Interviewer: The target is a cytidylate kinase-like family protein from Gammaproteobacteria: MSFLGELFSSRTPDYPPLEADSRAGRKVAEVEHEIQELMHKVKQPLEVVPSDHAAYVFIGKPPKKFGLAWIHDGKVSGFNTLIEEHGVTPAEIEKVTEQLRESYLRHDDANHFTTTIDQRKVVVTASDALEREVHEIIDSIVH

The starting design is a 76-residue minibinder: SAAKVRLVEAAATTYENLKQIGSPKAIVKFLMDLAKLLGLLSERSIEELERELDPETRRFHREMIRIVREEKARNQ

Modelled complex:
């Protein structure tokens, strides 16, 4: 990081506001309760990739340093779920993280928005392609 | 080595997420498995790896060692 990069290392880009009546806005609304549940526990920045009644959530500062949570069937899951329920090892987490990093970088031209949930800014990334790729990465681990 | 540094750096982020989610069982399992992968058997090996870590990752690495040693003592 350069000196200027250090001064702005935690800033959120100025993305346009998420419109509540947009496709992405309606999808975020469908899982807002679960996003709030996650936000109560996690203080790092969130980037939500919404789907139908579902979402993937990048935690932290992708693509450099981040974790992942996902929302399916009203349940919030994450790397803890992979470790506890699927026996995923630290080496496998690192590999998954690299695959997620590559997918994130491939879709940096996706439409990004900012919204506010419980007085915190949340980035929303409207990308069916990113959602699909992240789903395939996680699905390959859990199946 | 560079592979071990990369592994510990990634693990530090995972550990912070596990702490925030409140998953103590996942934390212990994750750290015990990580220690096995790193081969944390001697003070020399620990010191050599820590020289290559940034301050935040080094703090994580020291915390991991403490937790792993406490867990091993409990399971004697």
């Amino acid at each position: 990081m350069s000196f200027l990069g250090e001064l702005f290392s935690s800033r959120t880009p100025d993305y346009p506001p998420l419109e509540a009546d947009s496709r992405a806005g309606r999808k975020v609304a469908e899982v807002e309760h679960e996003i709030q549940e996650l936000m109560h526990k996690v203080k790092q920045p969130l980037e939500v990739v919404p789907s139908d009644h579902a979402a993937y959530v990048f935690i932290g500062k992708p693509p450099k340093k981040f974790g992942l949570a996902w929302i399916h069937d009203g349940k919030v899951s994450g790397f803890n779920t992979l470790i506890e329920e699927h026996g995923v090892t630290p080496a496998e987490i690192e590999k998954v993280t690299e695959q997620l990093r590559e997918s994130y970088l491939r879709h940096d031209d996706a439409n990004h928005f900012t919204t506010t949930i419980d007085q915190r800014k949340v980035v929303v990334t409207a990308s069916d392609a990113l959602e699909r790729e992240v789903h395939e990465i996680i699905d390959s681990i859990v199946h | 080595s560079a592979a071990k540094v990369r592994l510990v750096e990634a693990a530090a982020t995972t550990y912070e997420n596990l702490k925030q989610i409140g998953s103590p069982k996942a934390i212990v399992k994750f750290l015990m498995d990580l220690a096995k992968l790193l081969g944390l058997l001697s003070e020399r090996s620990i010191e050599e790896l820590e020289r290559e870590l940034d301050p935040e990752t080094r703090r994580f690495h020291r915390e991991m060692i403490r937790i792993v040693r406490e867990e091993k003592a409990r399971n004697q």

Where do they meet?

Designer: The binder's first helix runs past target Val42, Lys65, Phe66, Asn80, Ile93 and Glu94. Its second covers target Ile83, Glu84, Pro90 and Ala91. All structures and binding outcomes here are computed, not measured. Each trial alters the best design so far, called the template.

Interviewer: Does the binder bind the target better with L34F?

Designer: No, it is predicted to bind far worse. Binder Leu34, on helix 2, rests against target Pro90, and with phenylalanine no reliable complex emerges. The ring may be too bulky there.

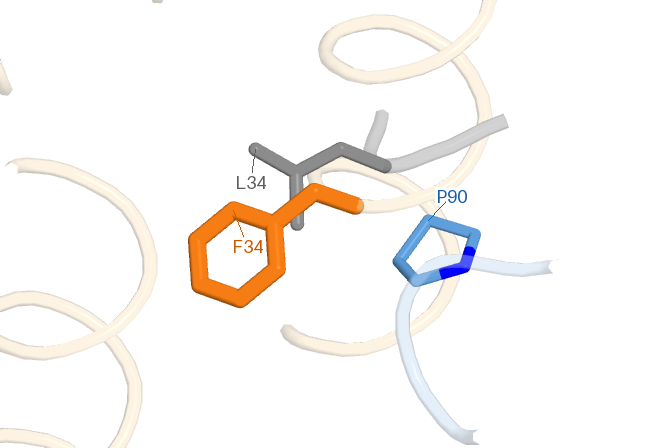
L34F beside target Pro90, with the old side chain gray, the new one orange and target residues blue. In every panel, a dashed line is a polar contact in that particular model; a bond that most other predictions lack is treated as absent in the text.

Interviewer: Is L7D an upgrade?

Designer: No, more of a predicted sidegrade, so the template stays. On helix 1, binder Leu7 only grazes target Pro90, Ala91 and Glu94. Aspartate makes no lasting contact, but there seems little to lose.

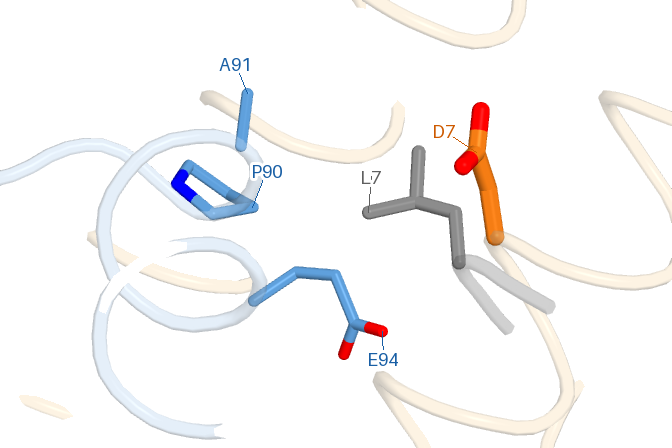
L7D with target Pro90, Ala91 and Glu94.

Interviewer: Could I21S cost the binder some of its grip?

Designer: Yes, the modelled grip loosens sharply. Binder Ile21, on helix 1, brushes target Lys41, Val42 and Asn80. Serine instead hydrogen-bonds to target Glu84, and the binder shifts. Its Asp54 gains a salt bridge to target Lys65, but its Thr14 and Gln20 leave target Ile93 and Val42. The new polar links apparently cannot repay the lost packing.

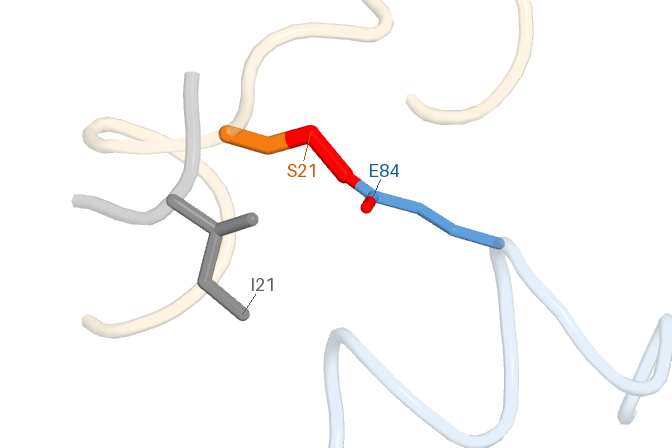
I21S with target Glu84, the old binder laid onto the new pose.

Interviewer: Would you expect K29D to destabilise the complex?

Designer: Yes, severe destabilisation is predicted. Binder Lys29, on helix 2, lies against target Ile83, while the aspartate variant cannot be placed with confidence. A short acid probably covers isoleucine poorly, and may repel nearby target Glu84.

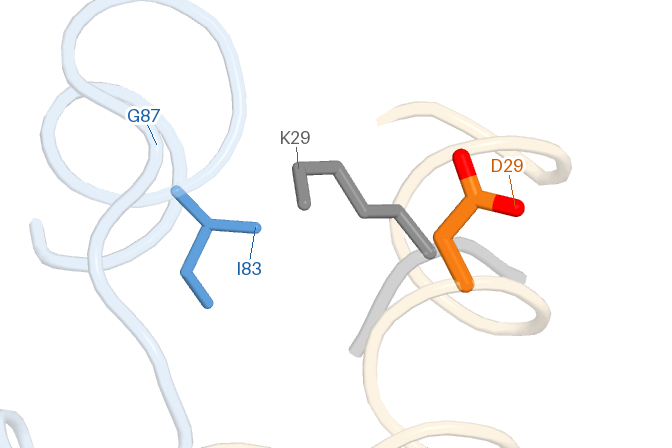
K29D with target Ile83 and Gly87.

Interviewer: Q20W would impair recognition of the target. True?

Designer: True, predicted recognition suffers badly. Binder Gln20, on helix 1, touches target Val42 and hydrogen-bonds to the backbone of target Lys43. Tryptophan leaves the docking uncertain, perhaps because its large ring cannot reproduce that fit against the loop.

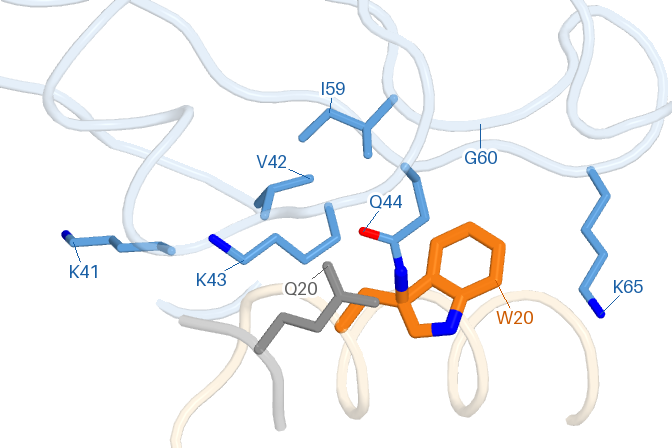
Q20W with target residues including Val42, Lys43 and Gln44.

Interviewer: Does A26W make the binder bind better?

Designer: No, far worse in the prediction. Binder Ala26, on helix 2, sits against target Glu84. With tryptophan there is no convincing arrangement, which suggests limited room between the helices.

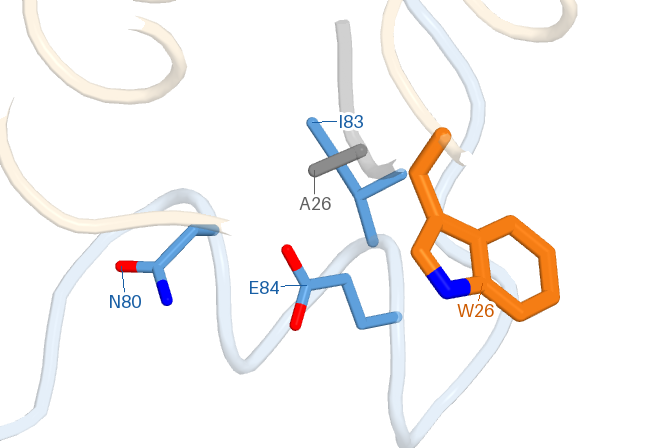
A26W with target Asn80, Ile83 and Glu84.

Interviewer: Is N17F an upgrade?

Designer: Yes, a predicted upgrade, and it becomes the template. Binder Asn17, on helix 1, hardly reaches target Gln44, Ile59, Phe66 and Gly67, whereas phenylalanine settles against them. It plausibly fills a partly hydrophobic hollow. Binder Leu7 also gains packing with target Pro90, though binder Thr13 loses target Phe66.

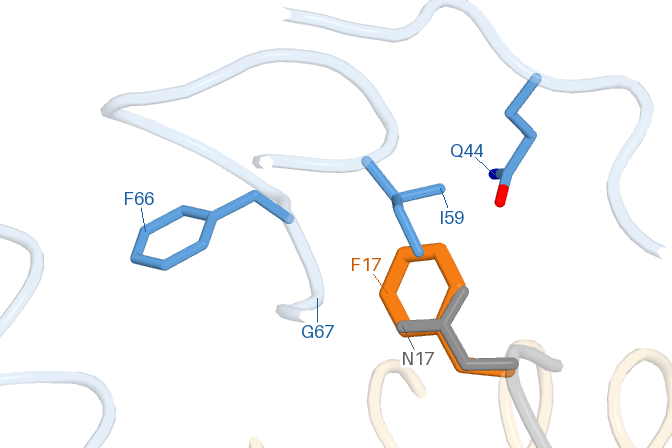
N17F with target Gln44, Ile59, Phe66 and Gly67.

Interviewer: Could L18K loosen the binder's grip?

Designer: Yes, the predicted grip weakens drastically. Binder Leu18, on helix 1, nestles against target Asn80 and Ile83, and lysine yields no dependable complex. Burying a charge beside isoleucine is the likely cost.

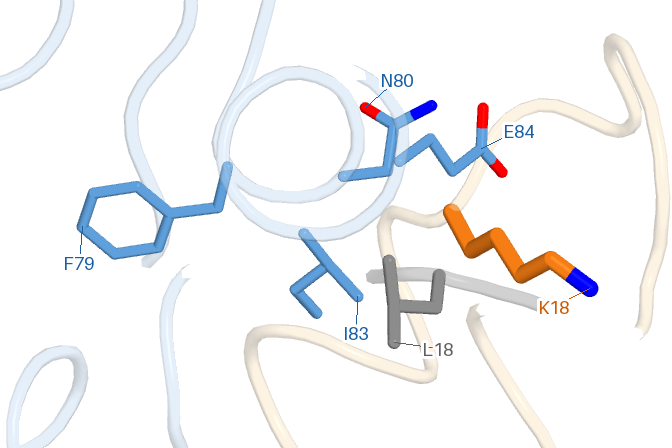
L18K with target Phe79, Asn80, Ile83 and Glu84.

Interviewer: Would you expect A10S to destabilise the complex?

Designer: No, the modelled complex is stabilised, and serine joins the template. Both residues touch target Glu94 from helix 1, so that contact doesn't explain the gain. Elsewhere, binder Ser23 switches its hydrogen bond from target Glu84 to Asn80, binder Ala26 reaches that same asparagine, and binder Leu7 replaces Leu37 against target Ala91. A subtle reseating may be responsible.

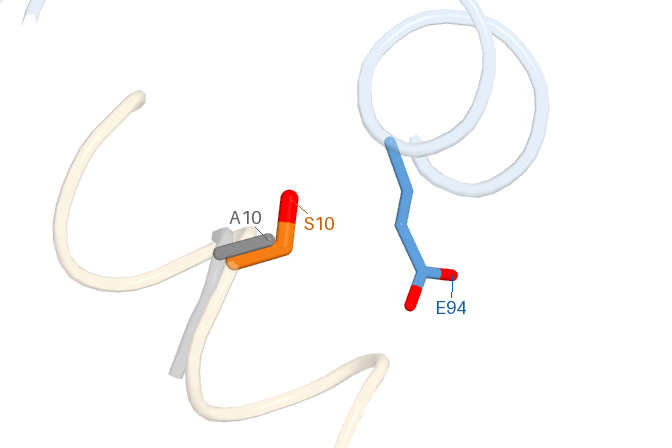
A10S with target Glu94.

Interviewer: R44K would impair recognition. True?

Designer: Not true; predicted recognition holds steady, and the template is unchanged. This helix 3 swap keeps the positive charge, and neither side chain consistently reaches the target.

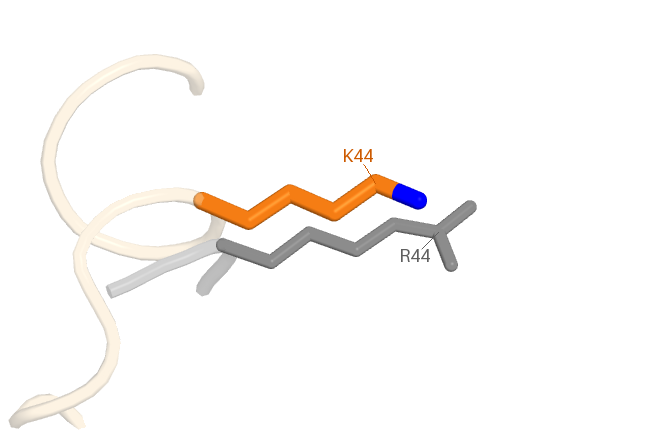
R44K, with no target residue close enough to draw.

Interviewer: Does the binder bind better with L7H/S10R/A26I/L34V?

Designer: No, predicted binding is worse. Binder His7 trades leucine's contacts with target Pro90 and Ala91 for a hydrogen bond to target Glu94, to which binder Arg10 adds a salt bridge. Binder Ile26 gains target Ile83 but drops alanine's backbone hydrogen bond to target Glu84. Binder Val34 keeps target Pro90, while binder Leu37 loses it and Ser23 loses its bond to target Asn80. The losses may outweigh the new bonds, but no single change can be blamed.

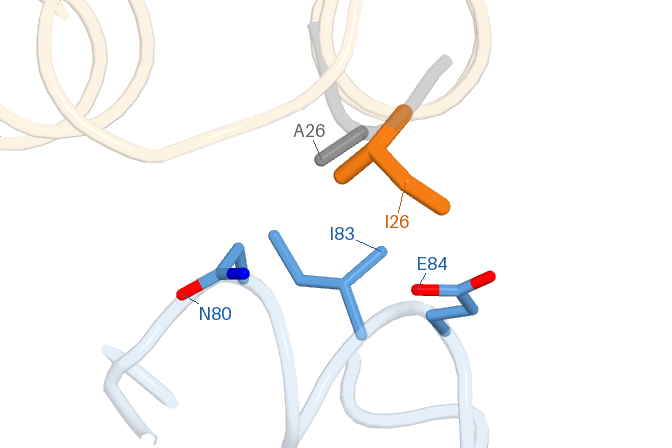
A26I with target Asn80, Ile83 and Glu84.

Interviewer: Is A26Y an upgrade?

Designer: No, a large predicted downgrade. Binder Ala26 touches target Asn80 and Glu84, its backbone hydrogen-bonding to the latter. Tyrosine keeps only the Glu84 packing. Among other shifts, binder Gln20 leaves target Val42, and binder Ser23 bonds to target Glu84 instead of Asn80. As with tryptophan, a big ring seems to crowd this spot.

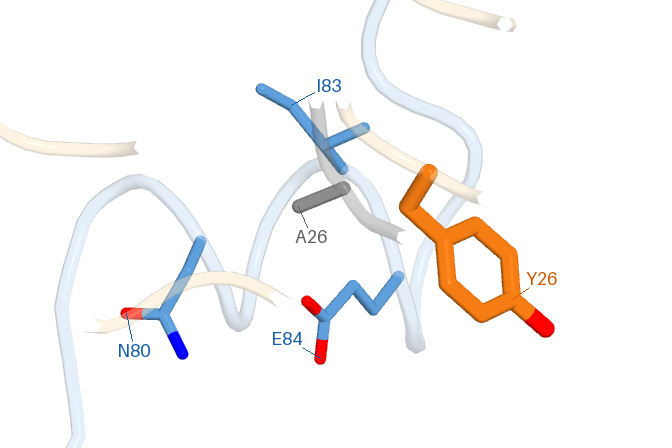
A26Y with target Asn80, Ile83 and Glu84.

Interviewer: Could K25R cost the binder some grip?

Designer: No, the computed grip stays as before, and so does the template. Either side chain merely skims target Glu84 from helix 2. Opposite charges nearby don't guarantee a salt bridge.

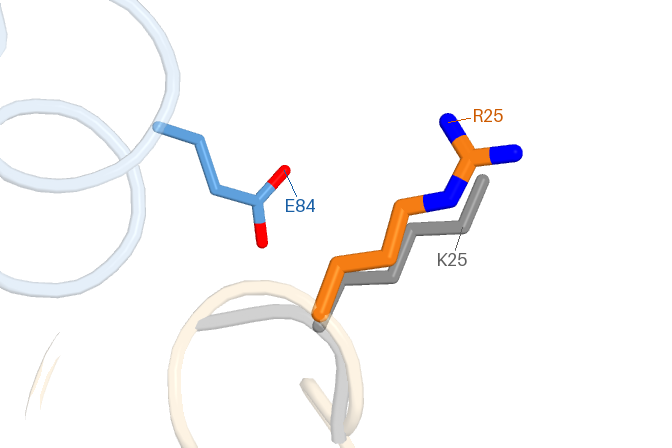
K25R with target Glu84.

Interviewer: Would you expect A26V/F30Y/L37E/S45A to destabilise the complex?

Designer: No, it is predicted to be more stable, and all four enter the template. Binder Val26 adds packing with target Ile83, though its backbone bond goes, as does binder Ser23's bond to target Asn80. Binder Tyr30 covers target Ile83 and Pro90 as phenylalanine does. Binder Glu37 keeps leucine's contact with target Pro90 and adds hydrogen bonds to target Thr89 and the Ala91 backbone. Position 45, on helix 3, still makes no steady contact. Glutamate may suit the exposed backbone amides where that target helix begins, but this trial cannot divide the credit.

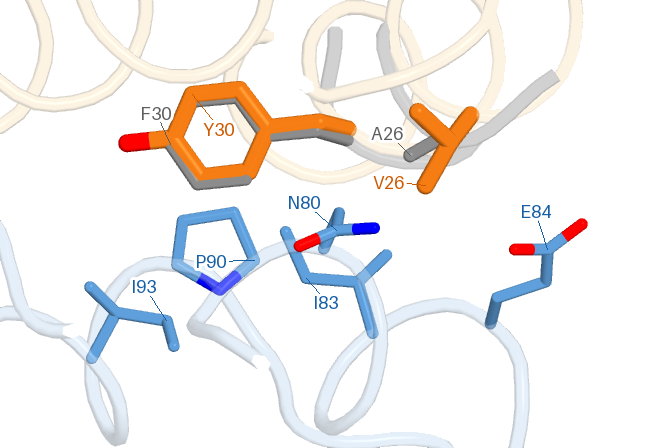
A26V/F30Y with target Asn80, Ile83, Glu84, Pro90 and Ile93.

Interviewer: K29L would impair recognition. True?

Designer: Not true; modelled recognition is about the same, so binder Lys29 stays. Leucine touches target Ile83 more lightly than lysine does. The positive charge thus looks dispensable, and aspartate's trouble more likely lies in its negative charge or short, polar shape.

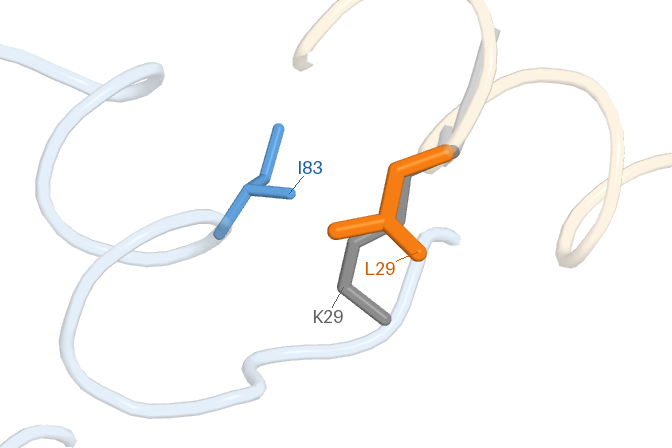
K29L with target Ile83.

Interviewer: Does the binder bind better with L18Y/Q20D/L34V/E56W?

Designer: No, it is expected to bind far worse. Binder Tyr18 leaves target Ile83, spreads over Gly67, Gly78 and Phe79, and hydrogen-bonds to the target backbone. Binder Asp20 only grazes target Lys41, giving up glutamine's hold on target Val42, Lys43 and Gln44. On helix 4, binder Trp56 turns a salt bridge with target Lys65 into simple packing, while binder Val34 keeps target Pro90. Binder Phe17 gains contacts, but its neighbours Leu7, Thr13 and Thr14 lose some. Lost polar anchors may matter, though no change is isolated.

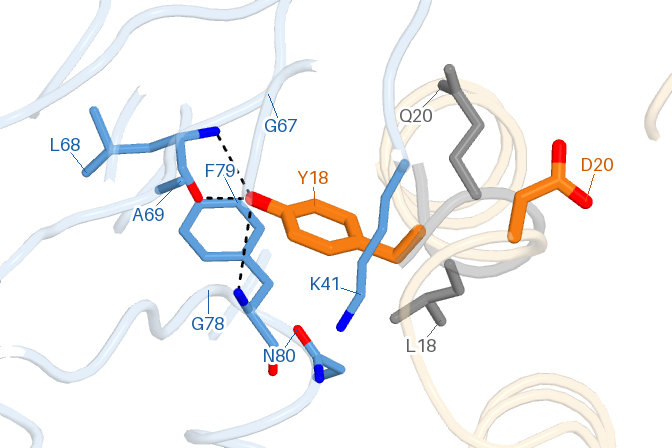
L18Y/Q20D with target residues including Lys41, Leu68, Phe79 and Asn80.

Interviewer: Is Y30F an upgrade?

Designer: No, a sidegrade by prediction, so tyrosine stays. Both rings lie on target Ile83 and Pro90, and binder Leu7 regains target Ala91. This reversal suggests the hydroxyl contributes little to the earlier four-change gain.

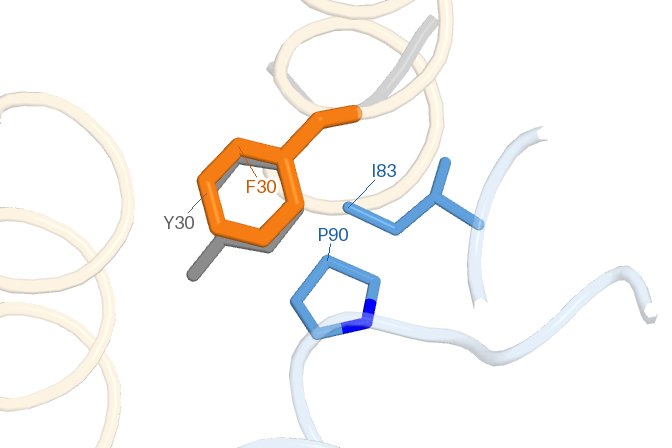
Y30F with target Ile83 and Pro90.

Interviewer: Could L18F/K29E/E37R/E56D cost the binder some grip?

Designer: Yes, the predicted grip loosens greatly, with no trustworthy placement left. In the template, binder Leu18 and Lys29 meet target Ile83, binder Glu37 bonds to target Thr89 and Ala91, and binder Glu56 pairs with target Lys65. Extra bulk, two charge reversals and a shorter acid could each disturb these, and their effects cannot be separated.

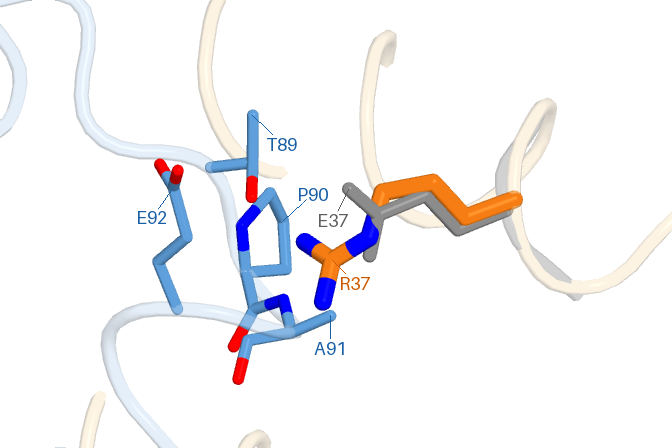
E37R with target Thr89, Pro90, Ala91 and Glu92, the variant laid onto the earlier design's pose.

Interviewer: Which design comes out best overall?

Designer: The one carrying A10S/N17F/A26V/F30Y/L37E/S45A. Its modelled interface is confident, and it is predicted to bind far better than the start: SAAKVRLVESAATTYEFLKQIGSPKVIVKYLMDLAKELGLLSERAIEELERELDPETRRFHREMIRIVREEKARNQ

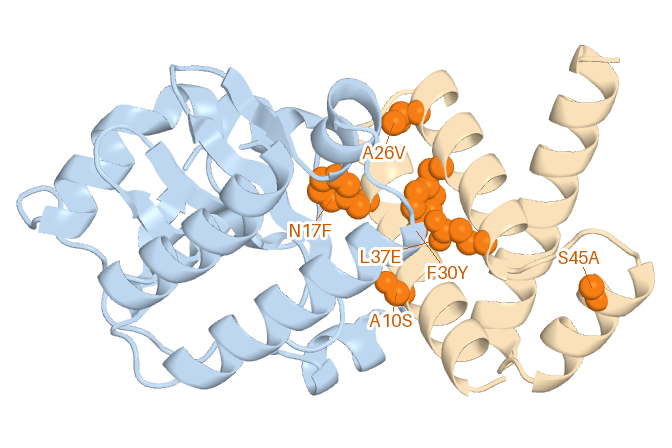
The final complex, with the target pale blue, the binder pale orange and side chains that differ from the start as orange spheres.

Interviewer: What does this target want from a binder?

Designer: On helix 1, the predictions favor a hydrophobic centre: binder Phe17 against the target surface around Ile59, Gly67 and Phe79, binder Leu18 against target Ile83, and binder Ile21 by target Leu38. Polar residues flank it, with binder Gln20 bonding to the target's Lys43 loop and a small Ser10 beside target Glu94.

On helix 2, they favor a compact alanine or valine at 26, with either phenylalanine or tyrosine at 30 and leucine at 34 over target Pro90. The best design also sets binder Glu37 by target Thr89 and binder Glu56 by target Lys65, though neither is tested alone.

They disfavor large rings at binder positions 20, 26 and 34, lysine at 18, serine at 21 and aspartate at 29. Added bulk appears to pay where a side chain falls short of the target, as at 17, and large rings appear to cost where the fit is already close.